Side-chain substitutions in a minibinder for a cupin domain protein

The target was a cupin domain-containing protein from Alphaproteobacteria, and the starting design was a 73-residue minibinder.

Target sequence: MAHIPGMSPDCPGDPGTLLFENDRIRIWELIMKPGEICNWHVHEHDHLLVVVDGATIEGRRADGTSAHLEIPDGQVLCVPRTDQAEMARNVSPDRTLRELIIDLKDPCAGSFARDSLRFFLPGTSTTTRSDTKGTP

Starting binder: MSRRFYLLFLFATDDEEEREEFYESLIEILREALEELEEKEGGSPAAEILEIFLRFLIRYKRRARREFRRRRR

Predicted complex (target, then binder):
Amino acid sequence: MAHIPGMSPDCPGDPGTLLFENDRIRIWELIMKPGEICNWHVHEHDHLLVVVDGATIEGRRADGTSAHLEIPDGQVLCVPRTDQAEMARNVSPDRTLRELIIDLKDPCAGSFARDSLRFFLPGTSTTTRSDTKGTP
Amino acid sequence: MSRRFYLLFLFATDDEEEREEFYESLIEILREALEELEEKEGGSPAAEILEIFLRFLIRYKRRARREFRRRRR
Repeated sequence: MAHIPGMSPDCPGDPGTLLFENDRIRIWELIMKPGEICNWHVHEHDHLLVVVDGATIEGRRADGTSAHLEIPDGQVLCVPRTDQAEMARNVSPDRTLRELIIDLKDPCAGSFARDSLRFFLPGTSTTTRSDTKGTP
Repeated sequence: MSRRFYLLFLFATDDEEEREEFYESLIEILREALEELEEKEGGSPAAEILEIFLRFLIRYKRRARREFRRRRR
């Protein structure tokens, strides 16, 4: 139940409720009702986002970039780790976001495409489609 | 309504063995996590989701293996 709030990019907290952790993985559950936020946090591990119930998310990184993401039900993304804090707001009027965040503590060398799975994809206003990741 | 997942990411390698090891390792780790969550039993909706996701990964691993075996040199 105890949860570290992320008050600023310099004081990041937890991305959700901790469900499980061992020396190999860590599993969070993130639930955001309409209008709720996931406070500032840093994804210091490569991770999976397992979307149970999707929503429209407005995300922001500490470097000032932002994105508007349409997150569909059932989507599973592999997302590379970063050293930047980020936060998100559920801007859906009637959708509650529910996802599992599965941190992978062991290096996944060669297993993930680092350039195609970023939290804030350039040029996106509605989608996480990898075929349009800003390559002309 | 039933929960169906689909995987939307790219692997940096076409090495079948590395990909297989990743899926096998992930499946084993998630099975351990599921067992621990079930031990803490308090009516855990997250454990149900993990179980569905685990089953999806097992099926997805099988499909991925077939696709790479089809790619002969």

The site was a largely nonpolar face formed by the target's strands, including F20, I25, V50 and V76, and a neighbouring stretch around F112. The binder laid an extended N-terminal loop along target residues G74 to C78 and covered the adjacent surface with two helices. All structures were computed, so every effect on binding was a prediction rather than a measurement. Each trial altered the baseline, the best design up to that point.

Trial 1. With A46F, in the binder's second helix, the predicted interaction was essentially unaffected. Alanine had touched the target's L19, and phenylalanine also reached F20, I27 and L100. However, binder residues I49 and L50 lost contact with L100, suggesting that the ring traded one set of contacts for another. The starting design remained the baseline.

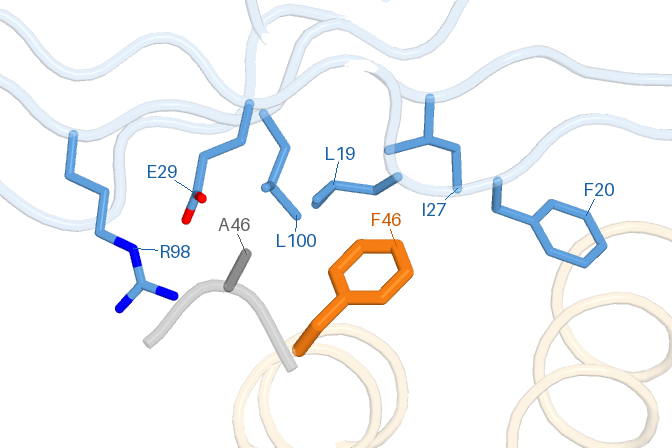
A46F, with the old side chain in gray, the new one in orange and target residues, including L19, F20, I27 and L100, in blue. Here and below, any dashes link polar atoms that lie close in one sampled model; only those that persist from model to model count as bonds in the text.

Trial 2. With R3I and L50E, the binder was expected to bind far less avidly. In the loop, R3 had formed a salt bridge with the target's D53 and a hydrogen bond to the V52 backbone, while L50, in the second helix, had rested on the target's I27 and L100. The variant could not be placed reliably on the target. Removing the polar anchor or putting a charge against nonpolar residues could each have been responsible, and both substitutions were discarded.

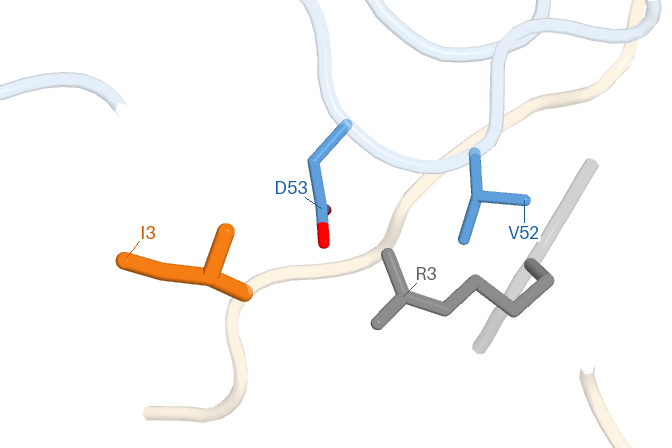
R3I near target V52 and D53, with the variant overlaid on the earlier pose.

Trial 3. Bearing F11L and L26Y, the binder bound much less strongly in the prediction. The loop's F11 had lain against the target's S111 and F112, whereas leucine made no lasting contact. In the first helix, tyrosine met the target's L104 instead of L48. The binder shifted, and its Y6 lost packing against the target's G74 and Q75. Either substitution might have unseated the loop, and neither was kept.

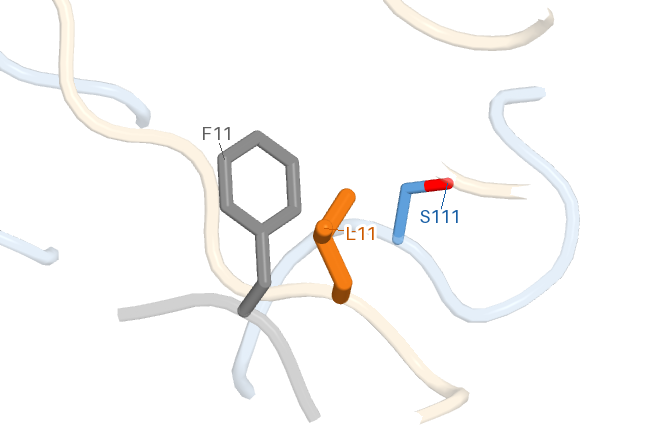
F11L near target S111, with the old binder overlaid on the new pose.

Trial 4. The L7M variant was predicted to bind about as well as the baseline. Both side chains at this loop position touched the target's V76, so one flexible nonpolar residue apparently served as well as the other. Leucine was retained.

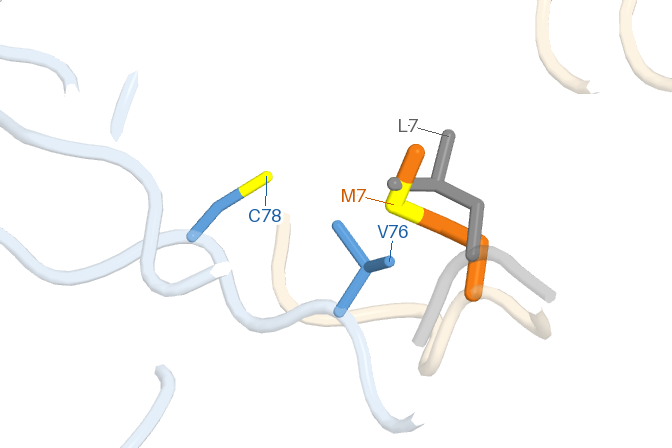
L7M beside target V76 and C78.

Trial 5. For E36L, predicted binding was lower. Glutamate and leucine both lay against the target's F20 from the first helix, so the contacts did not explain the decline. A polar tip may have suited a position at the margin of the nonpolar face, and glutamate stayed.

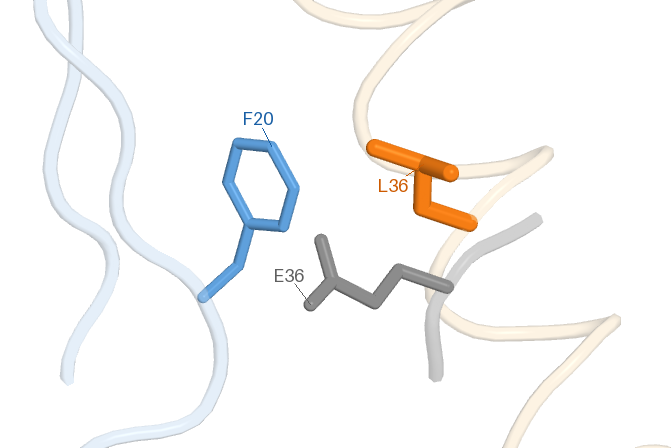
E36L beside target F20.

Trial 6. When L8N and L10V were introduced in the loop, computed binding went up. Asparagine preserved leucine's backbone hydrogen bond with the target's V76 and its packing on L77, and its amide added a hydrogen bond to Q75. At position 10, contacts moved from the target's A113 and S116 to R118. As the binder repositioned, its F22 gained the target's L117, although its L50 and F53 each gave up a contact. The new polar bond plausibly helped, but the pair was not separated. Both substitutions entered the baseline.

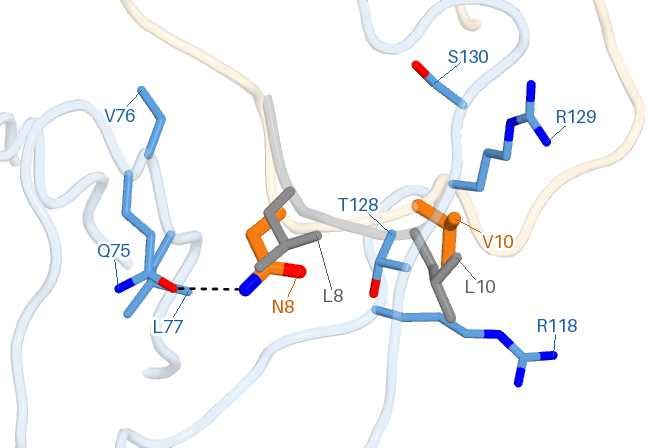
L8N and L10V near target Q75, V76, L77 and R118, with the old binder overlaid on the new pose.

Trial 7. With F5Y, the modelled interaction suffered greatly. Tyrosine met the same target residues as the loop's phenylalanine, V50, G74 and V76, but the binder moved and its F22 left the target's L117. The added hydroxyl was probably ill suited to this nonpolar recess, where it would lose water without gaining a hydrogen-bonding partner. The baseline was unchanged.

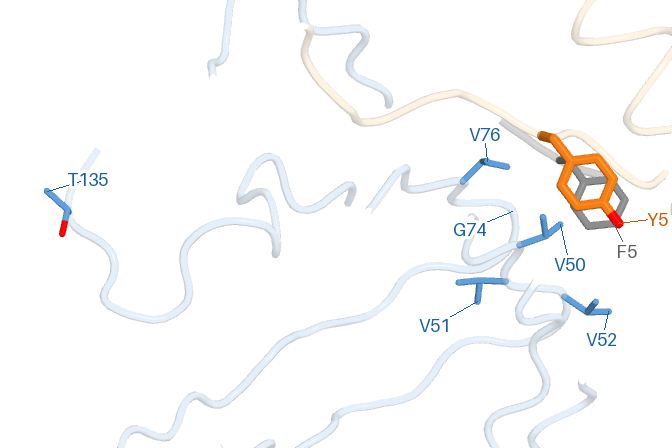
F5Y among target V50, G74 and V76.

Trial 8. With F56L, the binder was expected to bind much as before. Neither residue at this second-helix position held a persistent contact with the target. The pose changed, with the binder's F9 gaining the target's L48 and its A46 losing L19, among other exchanges that seemingly balanced out. The substitution was not adopted.

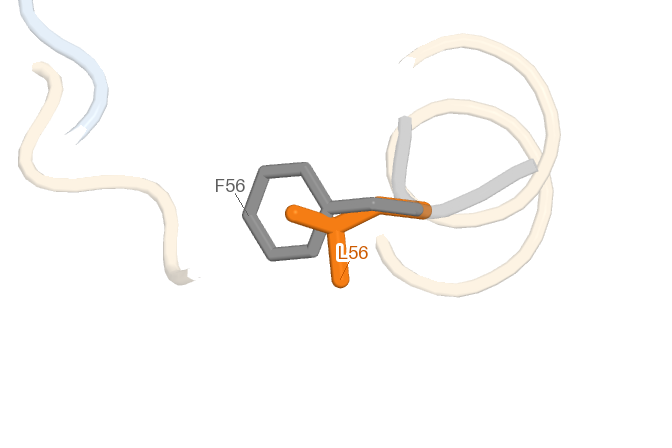
F56L, with the old binder overlaid on the new pose and no target residue close enough to draw.

Trial 9. Bearing S2P and N8D in the loop, the binder was predicted to bind less strongly. Proline reached the target's V52 and G74, where serine had made no stable contact. Aspartate still hydrogen-bonded to the target's Q75 but lost the V76 backbone bond and the L77 packing. The shifted loop thus appeared less well paired with the target strand, though either substitution could have caused this. Both were dropped.

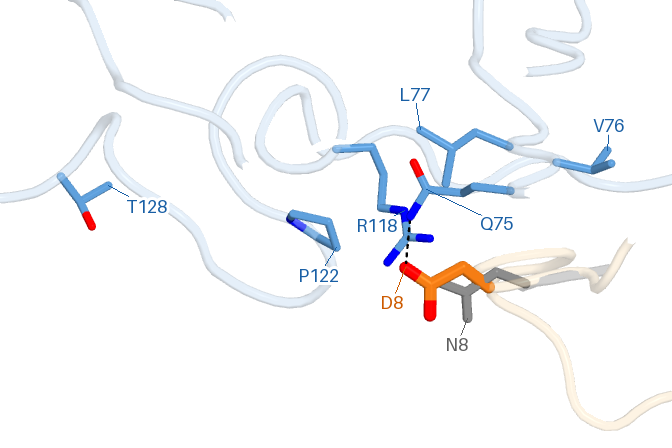
N8D near target Q75, V76 and L77.

Trial 10. The N8F variant was expected to bind less avidly than the baseline. Phenylalanine kept the backbone bond with the target's V76 and touched Q75 and P122, but it lost L77 and could not hydrogen-bond to Q75. This single substitution suggested that a small polar side chain served the position better than a large ring, and N8 was retained.

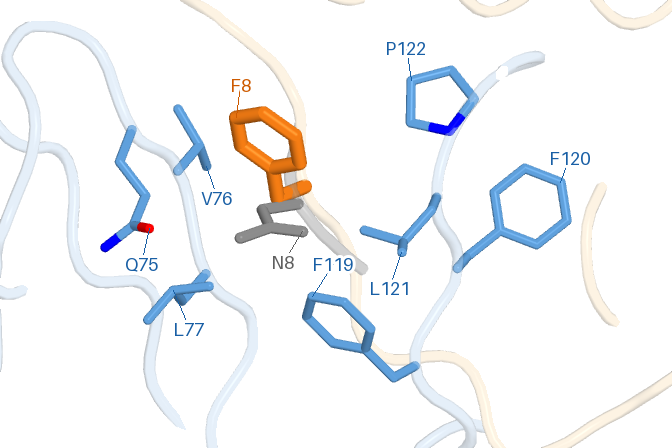
N8F near target Q75, V76, L77 and P122.

Trial 11. For F53Y, computed binding was far lower. From the second helix, phenylalanine had contacted the target's V50, V76 and I102. Tyrosine lost I102, and the binder shifted, gaining a hydrogen bond from its E36 to the target's N22 that did not compensate. As at position 5, a hydroxyl seemed unwelcome beside the target's two valines. Phenylalanine stayed.

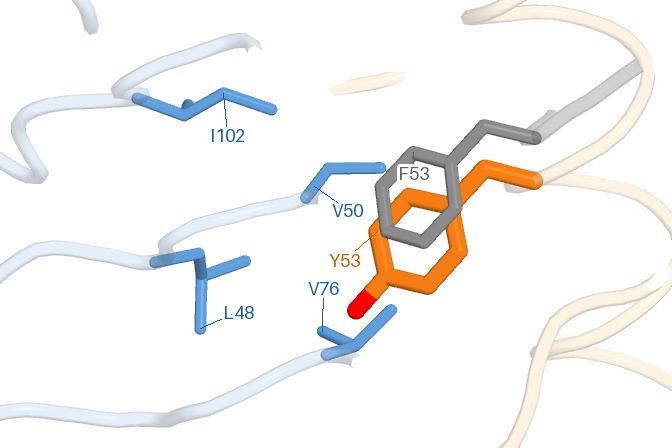
F53Y among target L48, V50, V76 and I102.

Trial 12. On introducing A33P, predicted binding went down. Proline kept alanine's contact with the target's F20 and added I27, while the pose changed. Because proline lacks the backbone NH that sustains a helix, distortion of the first helix probably outweighed the extra contact. It was not carried forward.

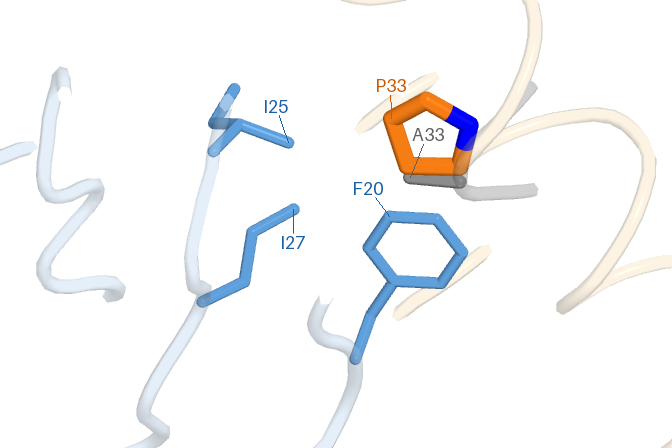
A33P near target F20, I25 and I27.

Trial 13. With N8H and F22Y, the modelled interaction suffered severely. Histidine lost all of asparagine's contacts with the target's Q75, V76 and L77 and only grazed F119. In the first helix, tyrosine still met the target's F112 but not L117, and the binder moved. Loss of the loop's pairing at position 8 was a plausible cause, although the new hydroxyl may also have contributed. Neither substitution was retained.

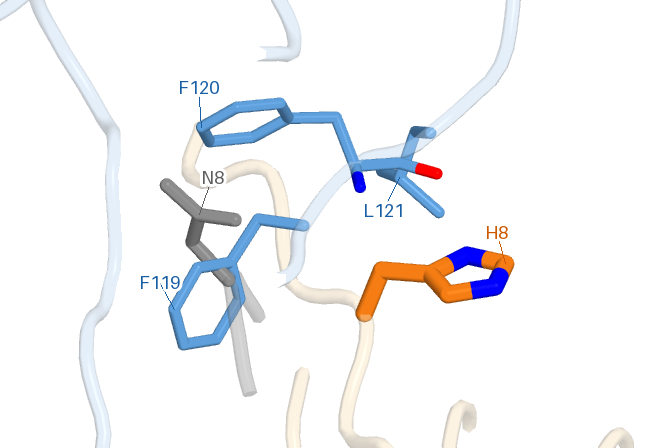
N8H near target F119, F120 and L121, with the old binder overlaid on the new pose.

Trial 14. With S2W, the binder was expected to bind less avidly. Neither serine nor tryptophan engaged the target consistently, but the pose shifted and the binder's N8 and F22 lost packing on the target's Q75 and L117, respectively. Any effect of the bulky ring was presumably indirect. Serine remained.

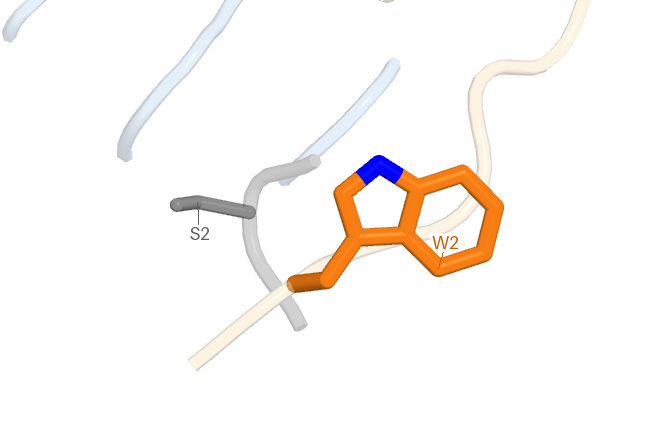
S2W, with the old binder overlaid on the new pose and no target residue near enough to show.

Trial 15. Bearing F9M and F11N, the binder was computed to bind less strongly. F9 had covered the target's V76, L77 and C78, and F11 had met S116 and L117. In the altered pose, methionine merely brushed L77 and asparagine scarcely reached A113. The loop's two rings probably supplied broad packing surfaces that the replacements lacked, though their separate shares were unknown. Both rings were kept.

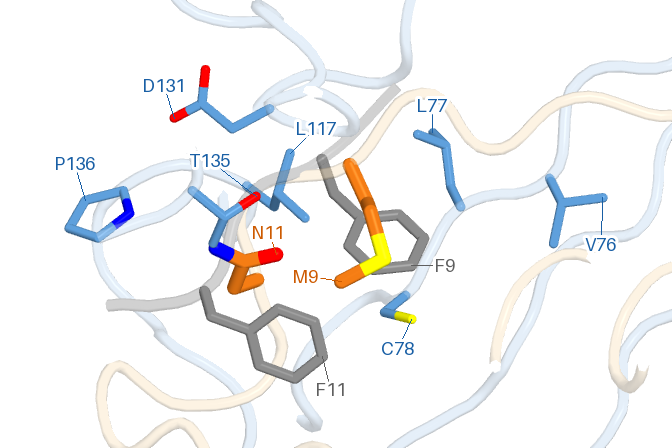
F9M and F11N near target V76, L77, C78 and L117.

Trial 16. The variant combining L7Y and A12H was predicted to bind less avidly than the baseline. Tyrosine maintained the contact with the target's V76. Alanine had packed against the target's S116 and shared a backbone hydrogen bond with it, whereas histidine only skimmed D115, L117 and F119. The binder shifted, its N8 losing the target's L77 and its F9 losing V76. Either larger side chain may have crowded the loop, and the pair was rejected.

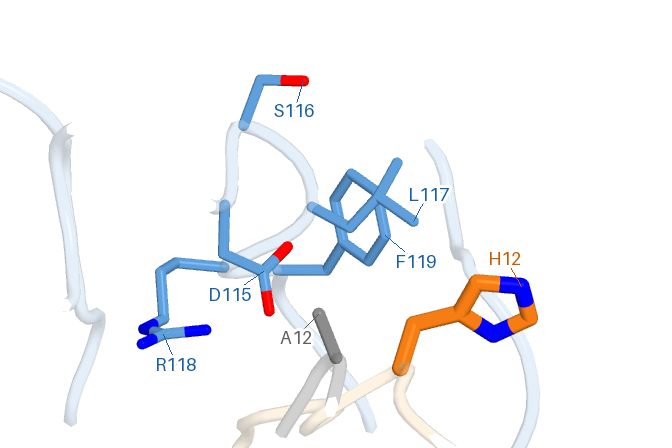
A12H beside target residues D115 to F119.

Trial 17. For I29L, predicted binding was higher. Both residues lay against the target's R24 and I25, so the contacts did not account for the gain. Leucine may have fitted better or stabilised the first helix, since it favours helices more than β-branched isoleucine does. The backbone bond between the binder's V10 and the target's R118 disappeared, as it had in many weaker variants, and so appeared dispensable. I29L joined the baseline.

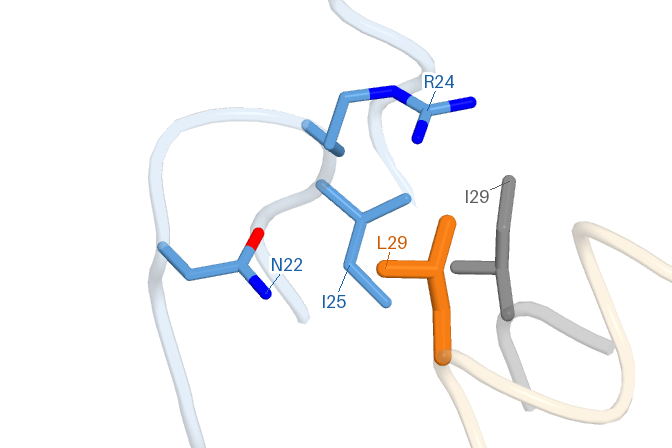
I29L beside target N22, R24 and I25.

Trial 18. When E36Q was introduced, computed binding stayed about level. Glutamine rested on the target's F20 as glutamate had. Given the decline with leucine in trial 5, the position seemed to prefer a long polar side chain without requiring a charge. The baseline kept glutamate.

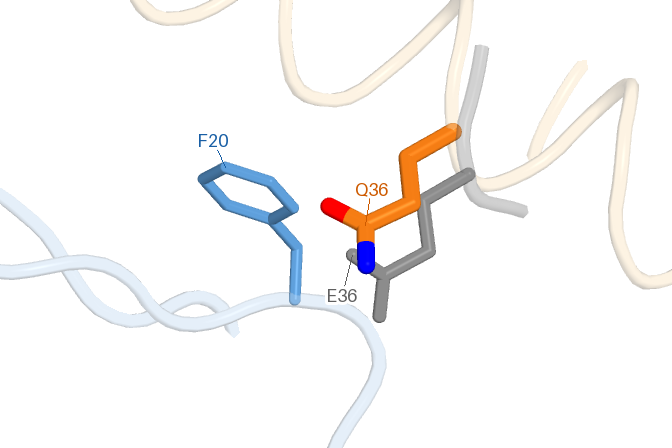
E36Q beside target F20.

Trial 19. With A46F, now made on the updated baseline, the predicted interaction suffered greatly. The ring again extended from the target's L19 to F20, I27 and L100, but this time the binder shifted. Despite new helix contacts, its F5, Y6 and E32 lost packing on the target's V76, Q75 and F20, respectively. Bulk tolerated in trial 1 apparently pried at the loop in this background, and alanine was retained.

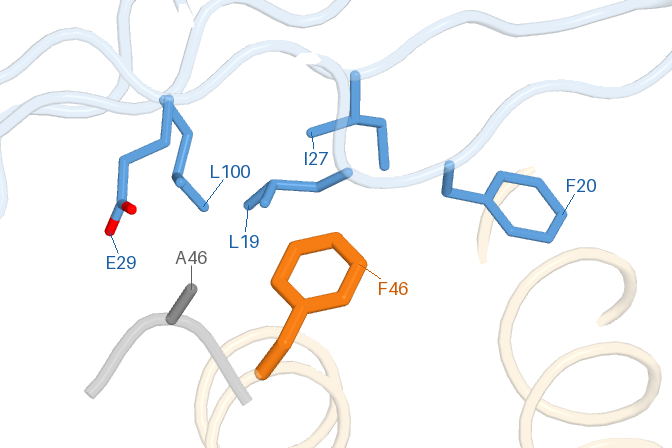
A46F among target L19, F20, I27 and L100.

The best design was that of trial 17, carrying L8N, L10V and I29L, and its predicted binding was far better than that of the starting design. Its interface was modelled with confidence.

Final binder: MSRRFYLNFVFATDDEEEREEFYESLIELLREALEELEEKEGGSPAAEILEIFLRFLIRYKRRARREFRRRRR

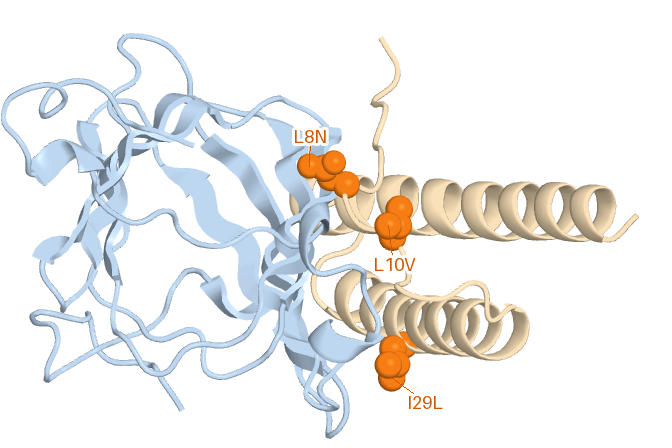
The final complex, with the target in pale blue, the binder in pale orange and the side chains that differ from the start as orange spheres.

The predictions favoured a binder whose loop paired with the target's G74 and V76 through the backbones of positions 6 and 8, with asparagine at 8 also bonding to Q75. Phenylalanines at binder positions 5 and 53 suited the nonpolar surface around the target's V50 and V76. The first helix was best served by leucine at 29 against the target's R24 and I25, and by alanine at 33 and glutamate or glutamine at 36 against F20. Position 7 accepted leucine or methionine, and alanine was the safer choice at 46. Arginine at 3, opposite the target's D53, and phenylalanines at 9, 11 and 22 also appeared worth keeping, although they were only replaced in paired substitutions.

The predictions disfavoured hydroxyls on the rings at 5 and 53, proline within the first helix, leucine at 36 and bulky rings at 2 and 8, as well as at 46 in the improved design. Additional contacts alone did not raise predicted binding, and were best avoided where they came at the expense of the loop's fit along the target strand.